# Reshaping an antibody against a pectinesterase inhibitor

Our starting design is an antibody Fv, modelled against the helices of a pectinesterase inhibitor from Corchorus olitorius.

Target: MVCTQRYDNALYALNMTAIPAFDEKNYYEAYHAVSIAGHCATTCNDVCNEGGLTMFQQHNNEIYAFTSVVQSLLIKLVPADQL

Starting design: VH: QVQLTESGPGLVAPSQSLSITCTVSGFSLTSHEVHWVRQPPGKGLEWLVVISSKGRTAYNSALKSRLSISKDNSKSQVFLKMNSLQTDDTAMYYCARGLSMLYWGQGTTLTVSS VL: DIELTQSPATLSVTPGDSVSLSCRASQSVGNHLHWYQQKSHESPRLLIKYASTLESGIPSRFSGSGSGTDFTLSINSVETEDFGMYFCQQIDIPRYTFGGGTKLEIK

Predicted complex (target, then binder):
């Protein structure tokens, strides 16, 4: 339930915020929208680990890793004066 | 230059419905999301709703049953509609662009009074 | 919903003082938090985005810090133009809630 909301928010951040920002060459906003998506996975892990439910942990770790890689590529496109 | 301008009826009676328009210039609604935020007199800011560049929406759940948002990309207009107005809906209504909300309109006052 | 609690509600200072305003989130928002200034009869003005990035055109006496649940807006050597309301906003998940605000006023 919390993870479902978090995954829905991650998809919103990627599809409705990050991609349009990238298409407009607003790489700073795209970077942060991807950060929001990654944080959704972290938050899902935090809730599940507190409850002793580890079945989503690997999936969440993979989501976070993918968003981290995307951010590392996007940061190279962000103008230096926005860092 | 980026501009947002809100327009609305100003004064409305309770139980009526309202439409407020945000007219934008300097950017395309197909590339940027637009938010609505309100501020009752002397009070803080309350986020209402967003419409994404692709037409997806997210609502303040406390108000979702009374709110709808739509847009016309070709006219550069975003529409906020609210049903069943009450006196506590009296506020300044703003539209703002983007997740960081750097660009805000000047706001339009809605007064709900008998 | 994520609640944002700003403290203090009112902060009375003399120009030249340095001040810190607090915003606490009910759950982690990462660094996805913005700070706004609002003067009477004006729209909010973005000061700090993503917890610590100063918006272009904002004086360098403003700075932001924090992550997770505890955030601070700092003003080094307050000027008379700085008096007004300050709001934090989280943009981590919808509903993108605002804090209740801190009023910065002259002593």
């Amino acid at each position: 339930m919390v993870c479902t909301q978090r995954y829905d928010n991650a998809l919103y951040a990627l599809n409705m915020t990050a991609i349009p920002a990238f298409d407009e060459k607003n790489y700073y906003e795209a970077y942060h929208a991807v950060s929001i998506a990654g944080h959704c996975a972290t938050t899902c892990n935090d809730v599940c680990n507190e409850g002793g439910l580890t079945m989503f942990q690997q999936h969440n770790n993979e989501i976070y890793a993918f968003t981290s890689v995307v951010q590392s590529l996007l940061i190279k496109l962000v103008p230096a004066d926005q860092l | 230059q980026v501009q947002l301008t809100e327009s609305g009826p100003g004064l409305v009676a309770p139980s009526q419905s309202l439409s407020i328009t945000c007219t934008v210039s300097g950017f395309s609604l197909t590339s940027h999301e637009v938010h609505w935020v309100r501020q009752p007199p002397g009070k803080g800011l309350e986020w209402l709703v967003v419409i994404s560049s692709k037409g997806r929406t997210a609502y303040n759940s406390a108000l979702k049953s009374r709110l709808s948002i739509s847009k016309d990309n070709s006219k550069s207009q975003v529409f906020l509609k609210m049903n069943s107005l009450q006196t506590d809906d009296t506020a300044m209504y703003y539209c703002a662009r983007g997740l960081s909300m750097l660009y805000w309109g000047q706001g339009t006052t809605l007064t709900v009074s008998s | 919903d994520i609640e944002l609690t700003q403290s203090p509600a009112t902060l009375s200072v003399t120009p030249g003082d340095s001040v810190s305003l607090s915003c606490r989130a009910s759950q982690s928002v990462g660094n996805h938090l913005h700070w706004y200034q609002q003067k009477s009869h004006e729209s909010p003005r973005l000061l700090i985005k993503y917890a610590s990035t100063l918006e272009s055109g904002i004086p360098s006496r403003f700075s932001g810090s924090g992550s997770g649940t505890d955030f601070t807006l700092s003003i080094n050597s307050v000027e008379t133009e700085d008096f007004g309301m300050y709001f934090c906003q989280q943009i981590d998940i919808p509903r993108y809630t605002f804090g209740g605000g801190t009023k910065l006023e002259i002593k």

Heavy and light residues are the antibody's, numbered sequentially along each chain. The heavy loops meet target Y12, M16, T17, E24 and E29, while the light chain covers target R6, N9 and the stretch from Y28 to H39. Every structure here is computed, and so is every verdict on binding.

## Trial 1: light H32->V + T53->L + I93->N

As a result of these mutations, much predicted affinity is lost. No reliable pose emerges, so we know only the old contacts. Light H32 in CDR-L1 hydrogen-bonds to target S35, T53 in CDR-L2 to target Y28, and I93 in CDR-L3 rests against target R6. Valine and leucine cannot supply those side-chain bonds.

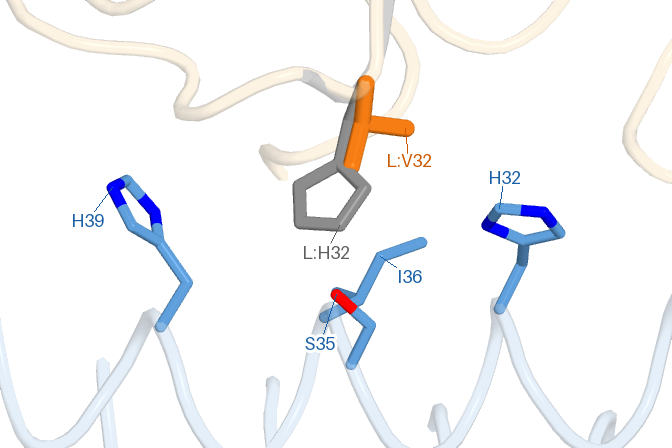
Light H32->V, overlaid on the earlier pose near target S35, I36 and H39, with the old side chain gray, the new orange and the target blue. Dashes in these pictures mark polar contacts in a single prediction; the text counts only contacts that most of the models share.

## Trial 2: heavy S31->R + S100->T

After this pair, predicted affinity is higher. In CDR-H1, arginine turns a hydrogen bond with target E24 into a salt bridge with packing, the likely benefit. In CDR-H3, threonine keeps serine's bond to target E29. Heavy E33 loses its bond to target T17, but this becomes the running best.

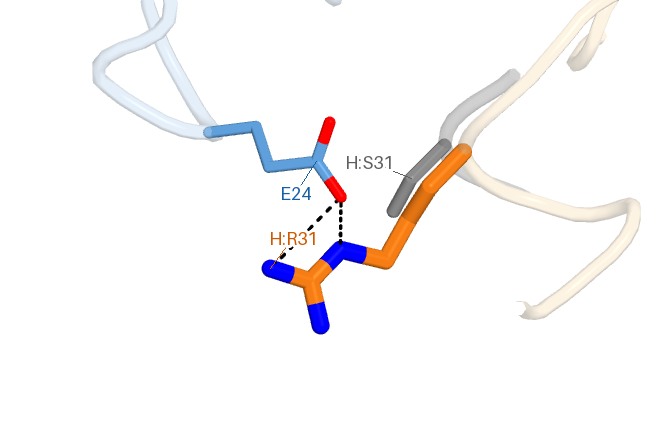
Heavy S31->R beside target E24.

## Trial 3: heavy S53->T + light G30->K

This variant is thought to be about as able to bind as the running best. The CDR-H2 threonine settles against target P20. The CDR-L1 lysine trades glycine's backbone bond to target H39 for packing and a bond to target S35. Light D92 loses its salt bridge to target R6, so gains and losses may cancel. We keep neither.

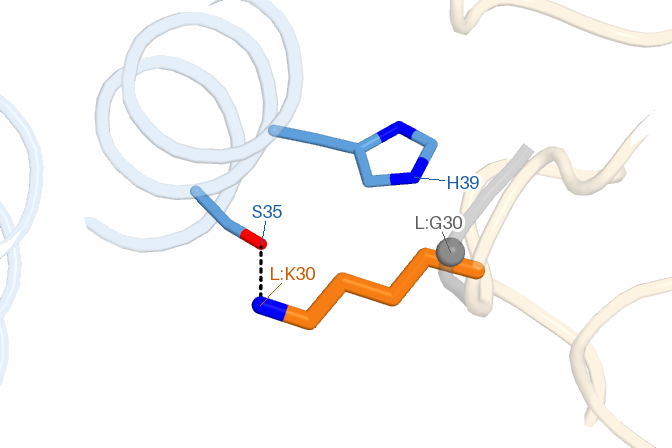
Light G30->K with target S35 and H39.

## Trial 4: heavy E33->Q + heavy A58->V + light I93->L

This variant should bind more tightly than the running best. Where glutamate only grazed the target, neutral glutamine, which can donate hydrogen bonds, engages target T17 and the M16 backbone. Valine in CDR-H2 newly reaches target Y12, while leucine narrows its contacts to target N9. We carry all three forward, with the credit shared.

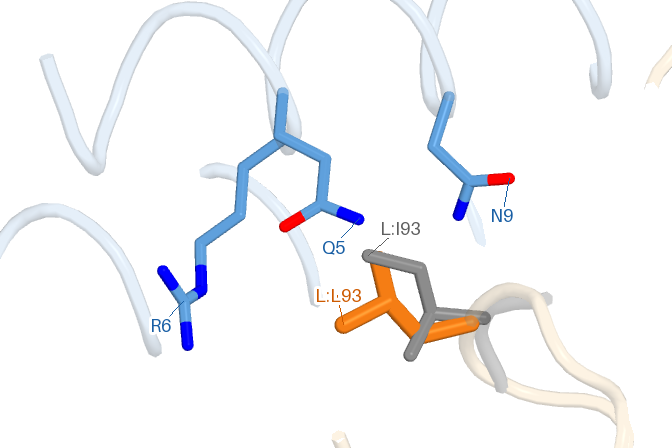
Light I93->L near target Q5, R6 and N9.

## Trial 5: light G30->E + K49->I + Y96->V

With these mutations, binding is expected to decrease sharply. Light G30 was bonded to target H39, framework K49 lay against target Y28, and Y96 skirted target N9 and Y12. Without a dependable new pose, we cannot assign blame, and the running best stands.

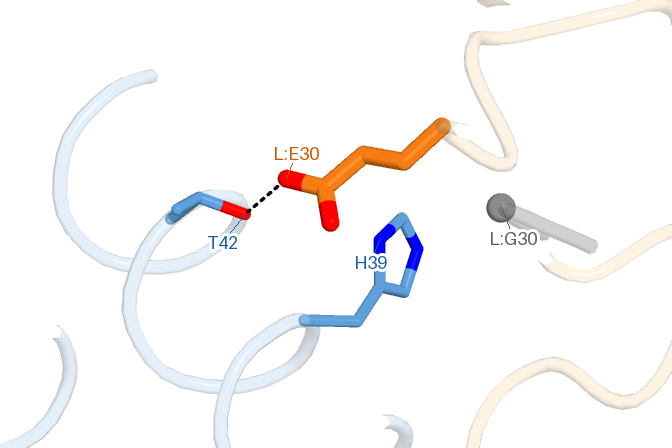
Light G30->E near target H39 and T42.

## Trial 6: heavy H32->K + K54->R

Predicted binding after this pair deteriorates. Lysine, replacing a peripheral CDR-H1 histidine, forms a salt bridge with target E24. The CDR-H2 arginine extends beyond target M16 to bridge to D23. But heavy R31 loses its own bridge to E24, suggesting competition, and heavy Q33 and T100 lose hydrogen bonds. We drop both.

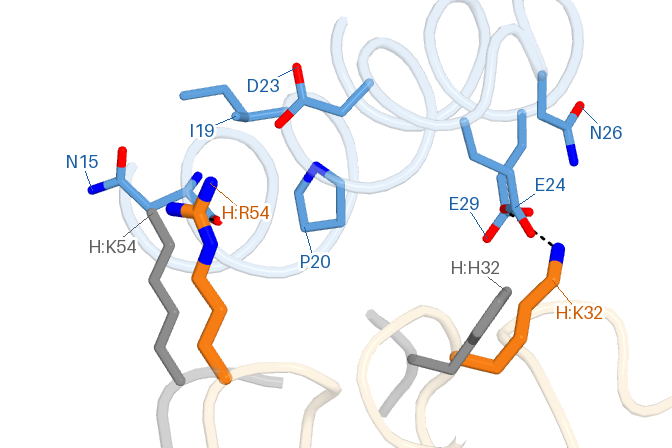
Heavy K54->R + H32->K near target N15, D23 and E24.

## Trial 7: heavy Q33->M + light G30->S + light H32->Y

These mutations cost much of the predicted affinity, and the pose is uncertain. Methionine cannot reproduce glutamine's bonds to target M16 and T17, and tyrosine may be too large for histidine's place against target S35, I36 and H39. Serine's effect beside H39 is unknown. None is kept.

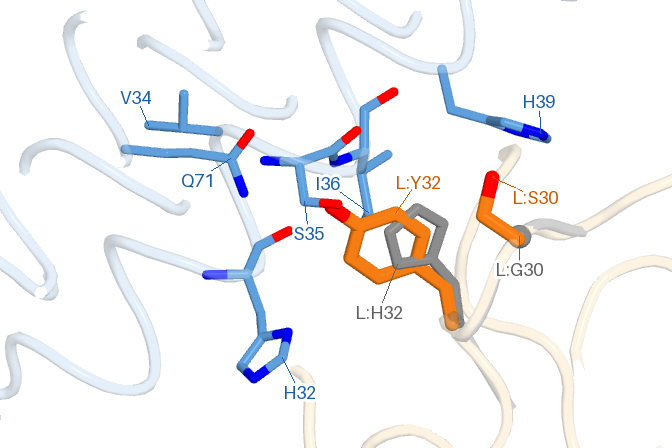
Light H32->Y + G30->S, overlaid on the earlier pose near target S35, I36 and H39.

## Trial 8: light S28->D + S52->K

After these mutations, modelled affinity is higher. The CDR-L1 aspartate keeps serine's hydrogen bond to target H39 and adds packing, despite the like charge of target D46 nearby. Position 52 in CDR-L2 stays clear of the target, and light Y96 gains a bond to target N9. This is our new running best.

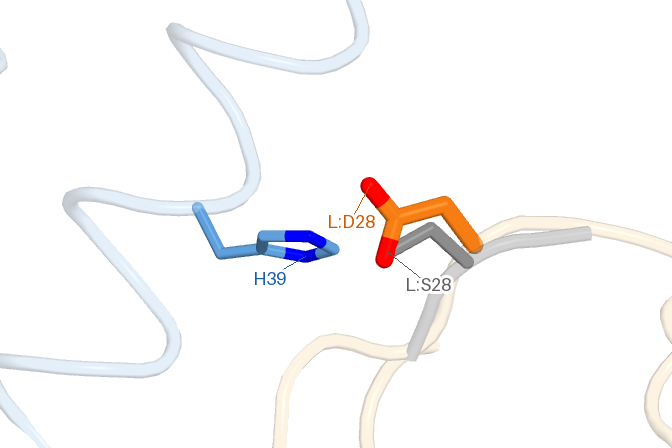
Light S28->D beside target H39.

## Trial 9: heavy L99->N + T100->Y

This CDR-H3 pair is thought to leave the antibody less able to bind. Asparagine reaches target T17, where leucine had brushed I36, but tyrosine finds no lasting contact to replace threonine's bond to target E29. Light T53 also releases target Y28. Both mutations go.

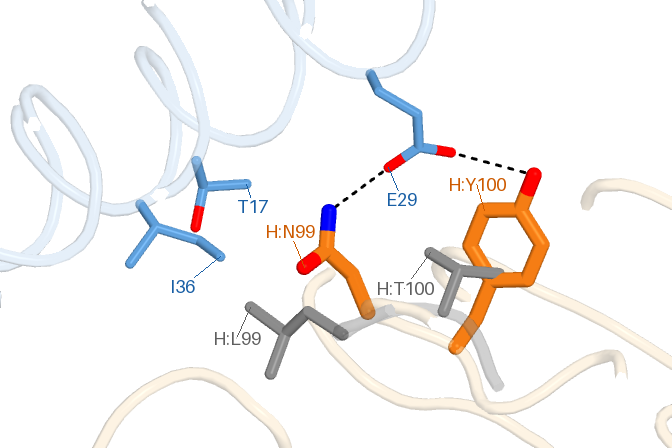
Heavy L99->N + T100->Y near target T17, E29 and I36.

## Trial 10: heavy V58->A + light P94->F

This variant should bind far less tightly. Alanine still touches target Y12, and the CDR-L3 phenylalanine adds Y12 to proline's contact with target N9. Yet the pose shifts, taking heavy S52 off Y12 and heavy K54 off target M16. Perhaps the repacking dislodges CDR-H2. We keep neither.

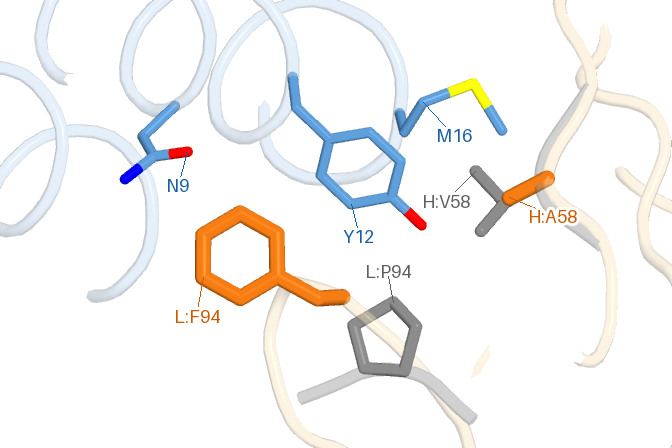
Light P94->F + heavy V58->A near target N9, Y12 and M16, with the old binder overlaid on the new pose.

## Trial 11: light N31->R + Y50->F

Here binding is expected to fall steeply. Position 31 in CDR-L1 remains marginal. In CDR-L2, phenylalanine preserves the packing against target Y28 and H32 but lacks the hydroxyl that bonded to target E29. Heavy T100 releases E29 too, which may leave that carboxylate poorly satisfied. The running best holds.

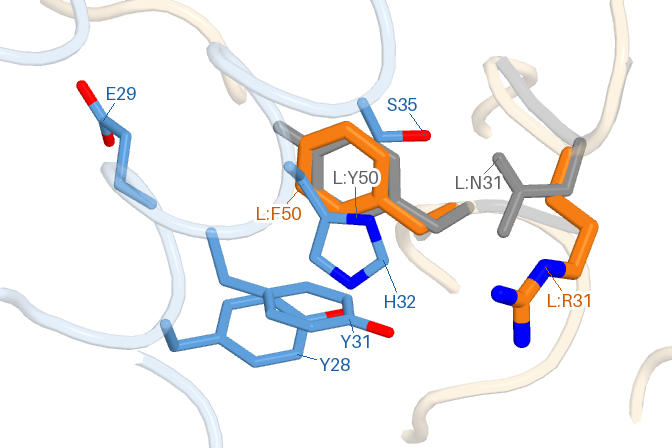
Light Y50->F + N31->R near target Y28, E29 and H32.

## Trial 12: heavy V50->T + R56->S

Predicted binding after this CDR-H2 pair deteriorates greatly. Position 50 still skims target Y12, and serine, like arginine, touches target M16. The visible losses are indirect: heavy Q33, S52 and T100 release target T17, Y12 and E29 respectively. The original residues may support their neighbours, and we retain them.

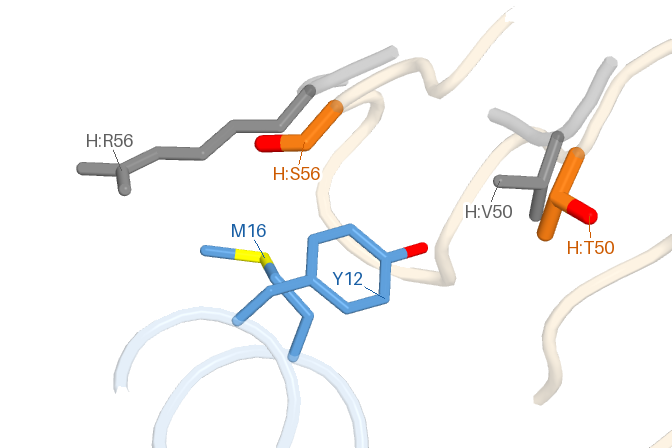
Heavy R56->S + V50->T near target Y12 and M16.

## Trial 13: light V29->I + P94->F + Y96->H

As a result of these mutations, predicted affinity is neither gained nor lost. Isoleucine, like valine, only grazes target H39. Phenylalanine adds packing against target Y12 and a backbone bond to N9, while histidine gives up tyrosine's bond to N9. It looks like an even trade, and we pass.

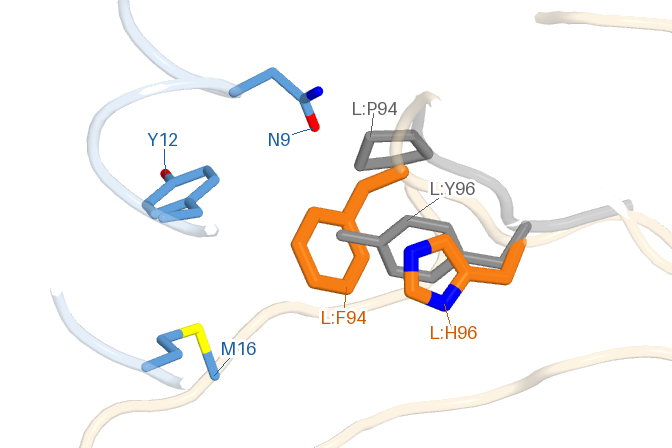
Light P94->F + Y96->H near target N9, Y12 and M16.

## Trial 14: heavy V50->I + heavy T100->R + light I91->L

After these mutations, predicted affinity is much lower. Position 50 stays marginal, and arginine upgrades the bond with target E29 to a salt bridge. However, the CDR-L3 leucine loosens isoleucine's contact with target I36, and light T53 leaves target Y28. The bridge apparently cannot compensate, so nothing is kept.

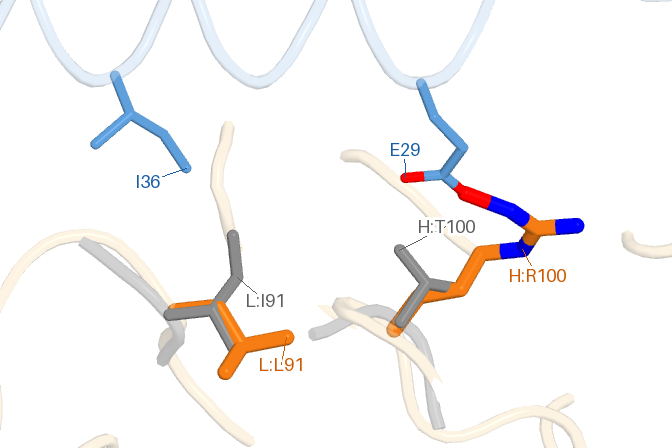
Heavy T100->R + light I91->L near target E29 and I36.

## Trial 15: heavy S52->Y + light D92->P

This variant is thought to be far less able to bind, and has no trustworthy pose. Tyrosine may crowd serine's space against target Y12 and M16. Proline removes the CDR-L3 carboxylate beside target H39 and could distort the backbone bonded to target N9. We discard both.

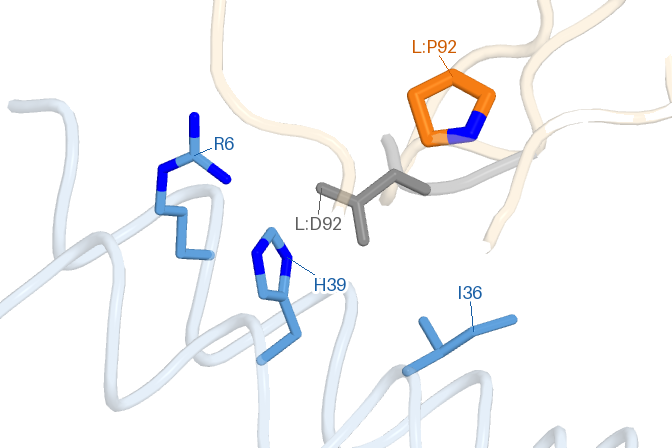
Light D92->P, overlaid on the earlier pose near target R6, I36 and H39.

## Trial 16: heavy T100->G + light Y96->W

This variant should bind less tightly than the running best. Glycine forfeits the bond to target E29, and tryptophan swaps a bond to target N9 for packing against Y12. That packing seems insufficient here, and neither mutation stays.

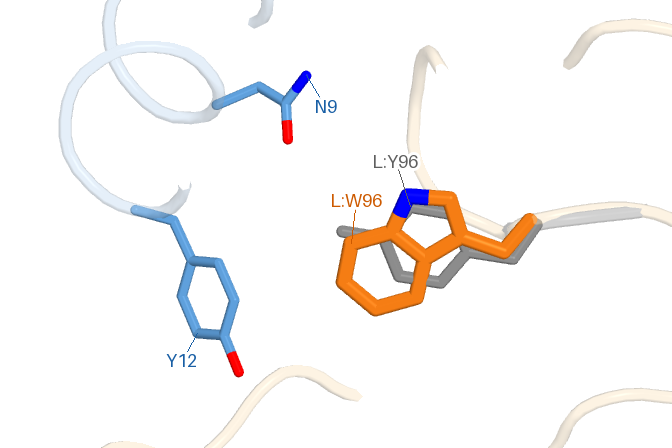
Light Y96->W near target N9 and Y12.

## Trial 17: heavy V50->I + heavy T100->N + light Y50->Q

With this set, binding is expected to decrease markedly. Isoleucine again only skims target Y12. Asparagine bonds to target H32 and glutamine to target Y28, but both abandon E29. The aromatic packing against Y28 goes, as does light T53's hold on it, probably adding to the cost. The running best remains.

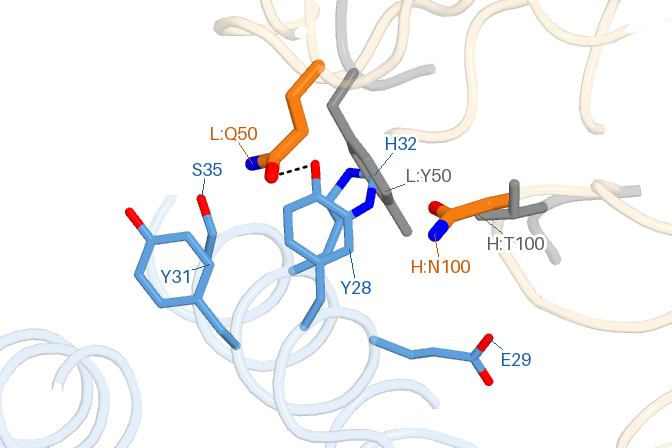
Light Y50->Q + heavy T100->N near target Y28, E29 and H32.

## Trial 18: light G30->A + P94->F + R95->P

Predicted binding after these mutations improves. Alanine trades a backbone bond for packing against target H39. Phenylalanine lies against target Y12, its backbone bonding to target Q5 and N9. Position 95 makes no steady contact either way, though proline may help shape CDR-L3, since P94->F brought no gain in its other combinations. Heavy T100 and light Y96 lose their bonds, yet we keep all three.

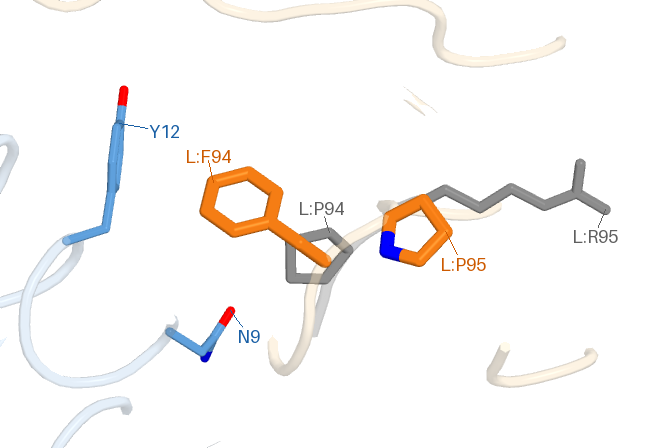
Light P94->F + R95->P near target N9 and Y12.

## What this target wants

The best design combines trials 2, 4, 8 and 18, and is predicted to bind far better than the start, with a confidently modelled interface.

Final design: VH: QVQLTESGPGLVAPSQSLSITCTVSGFSLTRHQVHWVRQPPGKGLEWLVVISSKGRTVYNSALKSRLSISKDNSKSQVFLKMNSLQTDDTAMYYCARGLTMLYWGQGTTLTVSS VL: DIELTQSPATLSVTPGDSVSLSCRASQDVANHLHWYQQKSHESPRLLIKYAKTLESGIPSRFSGSGSGTDFTLSINSVETEDFGMYFCQQIDLFPYTFGGGTKLEIK

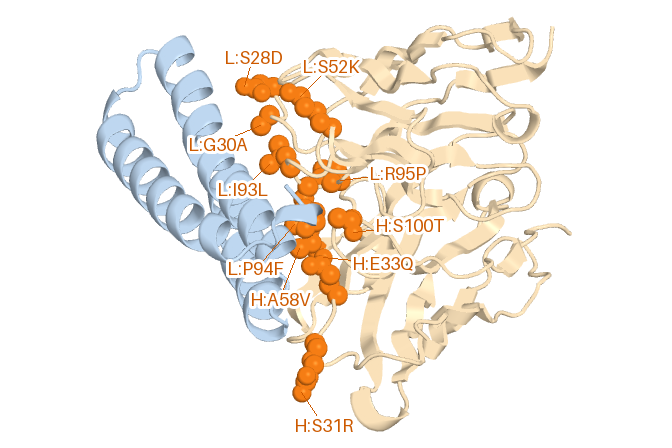
The final complex, with the target pale blue, the binder pale orange and the mutated side chains as orange spheres.

Because mutations came in groups, each preference is an inference. The predictions favor arginine at heavy 31 for target E24, and glutamine at heavy 33 for target T17. Around target Y12 and M16, they favor heavy V50, V58 and a small S52, with R56 alongside and light F94 accompanied by P95.

On the light chain, they favor D28, A30, H32 and D92 around target H39, I91 against target I36, and L93 along target Q5, R6 and N9. Light Y50 offers a ring to target Y28 and a hydroxyl to E29, while T53 bonds to Y28.

They disfavor replacing light H32 or Y50, adding a competing positive charge beside heavy R31, and moving heavy 100 away from serine or threonine, even though its bond to target E29 is absent in the final model. Above all, avoid buying a new contact by disturbing established ones.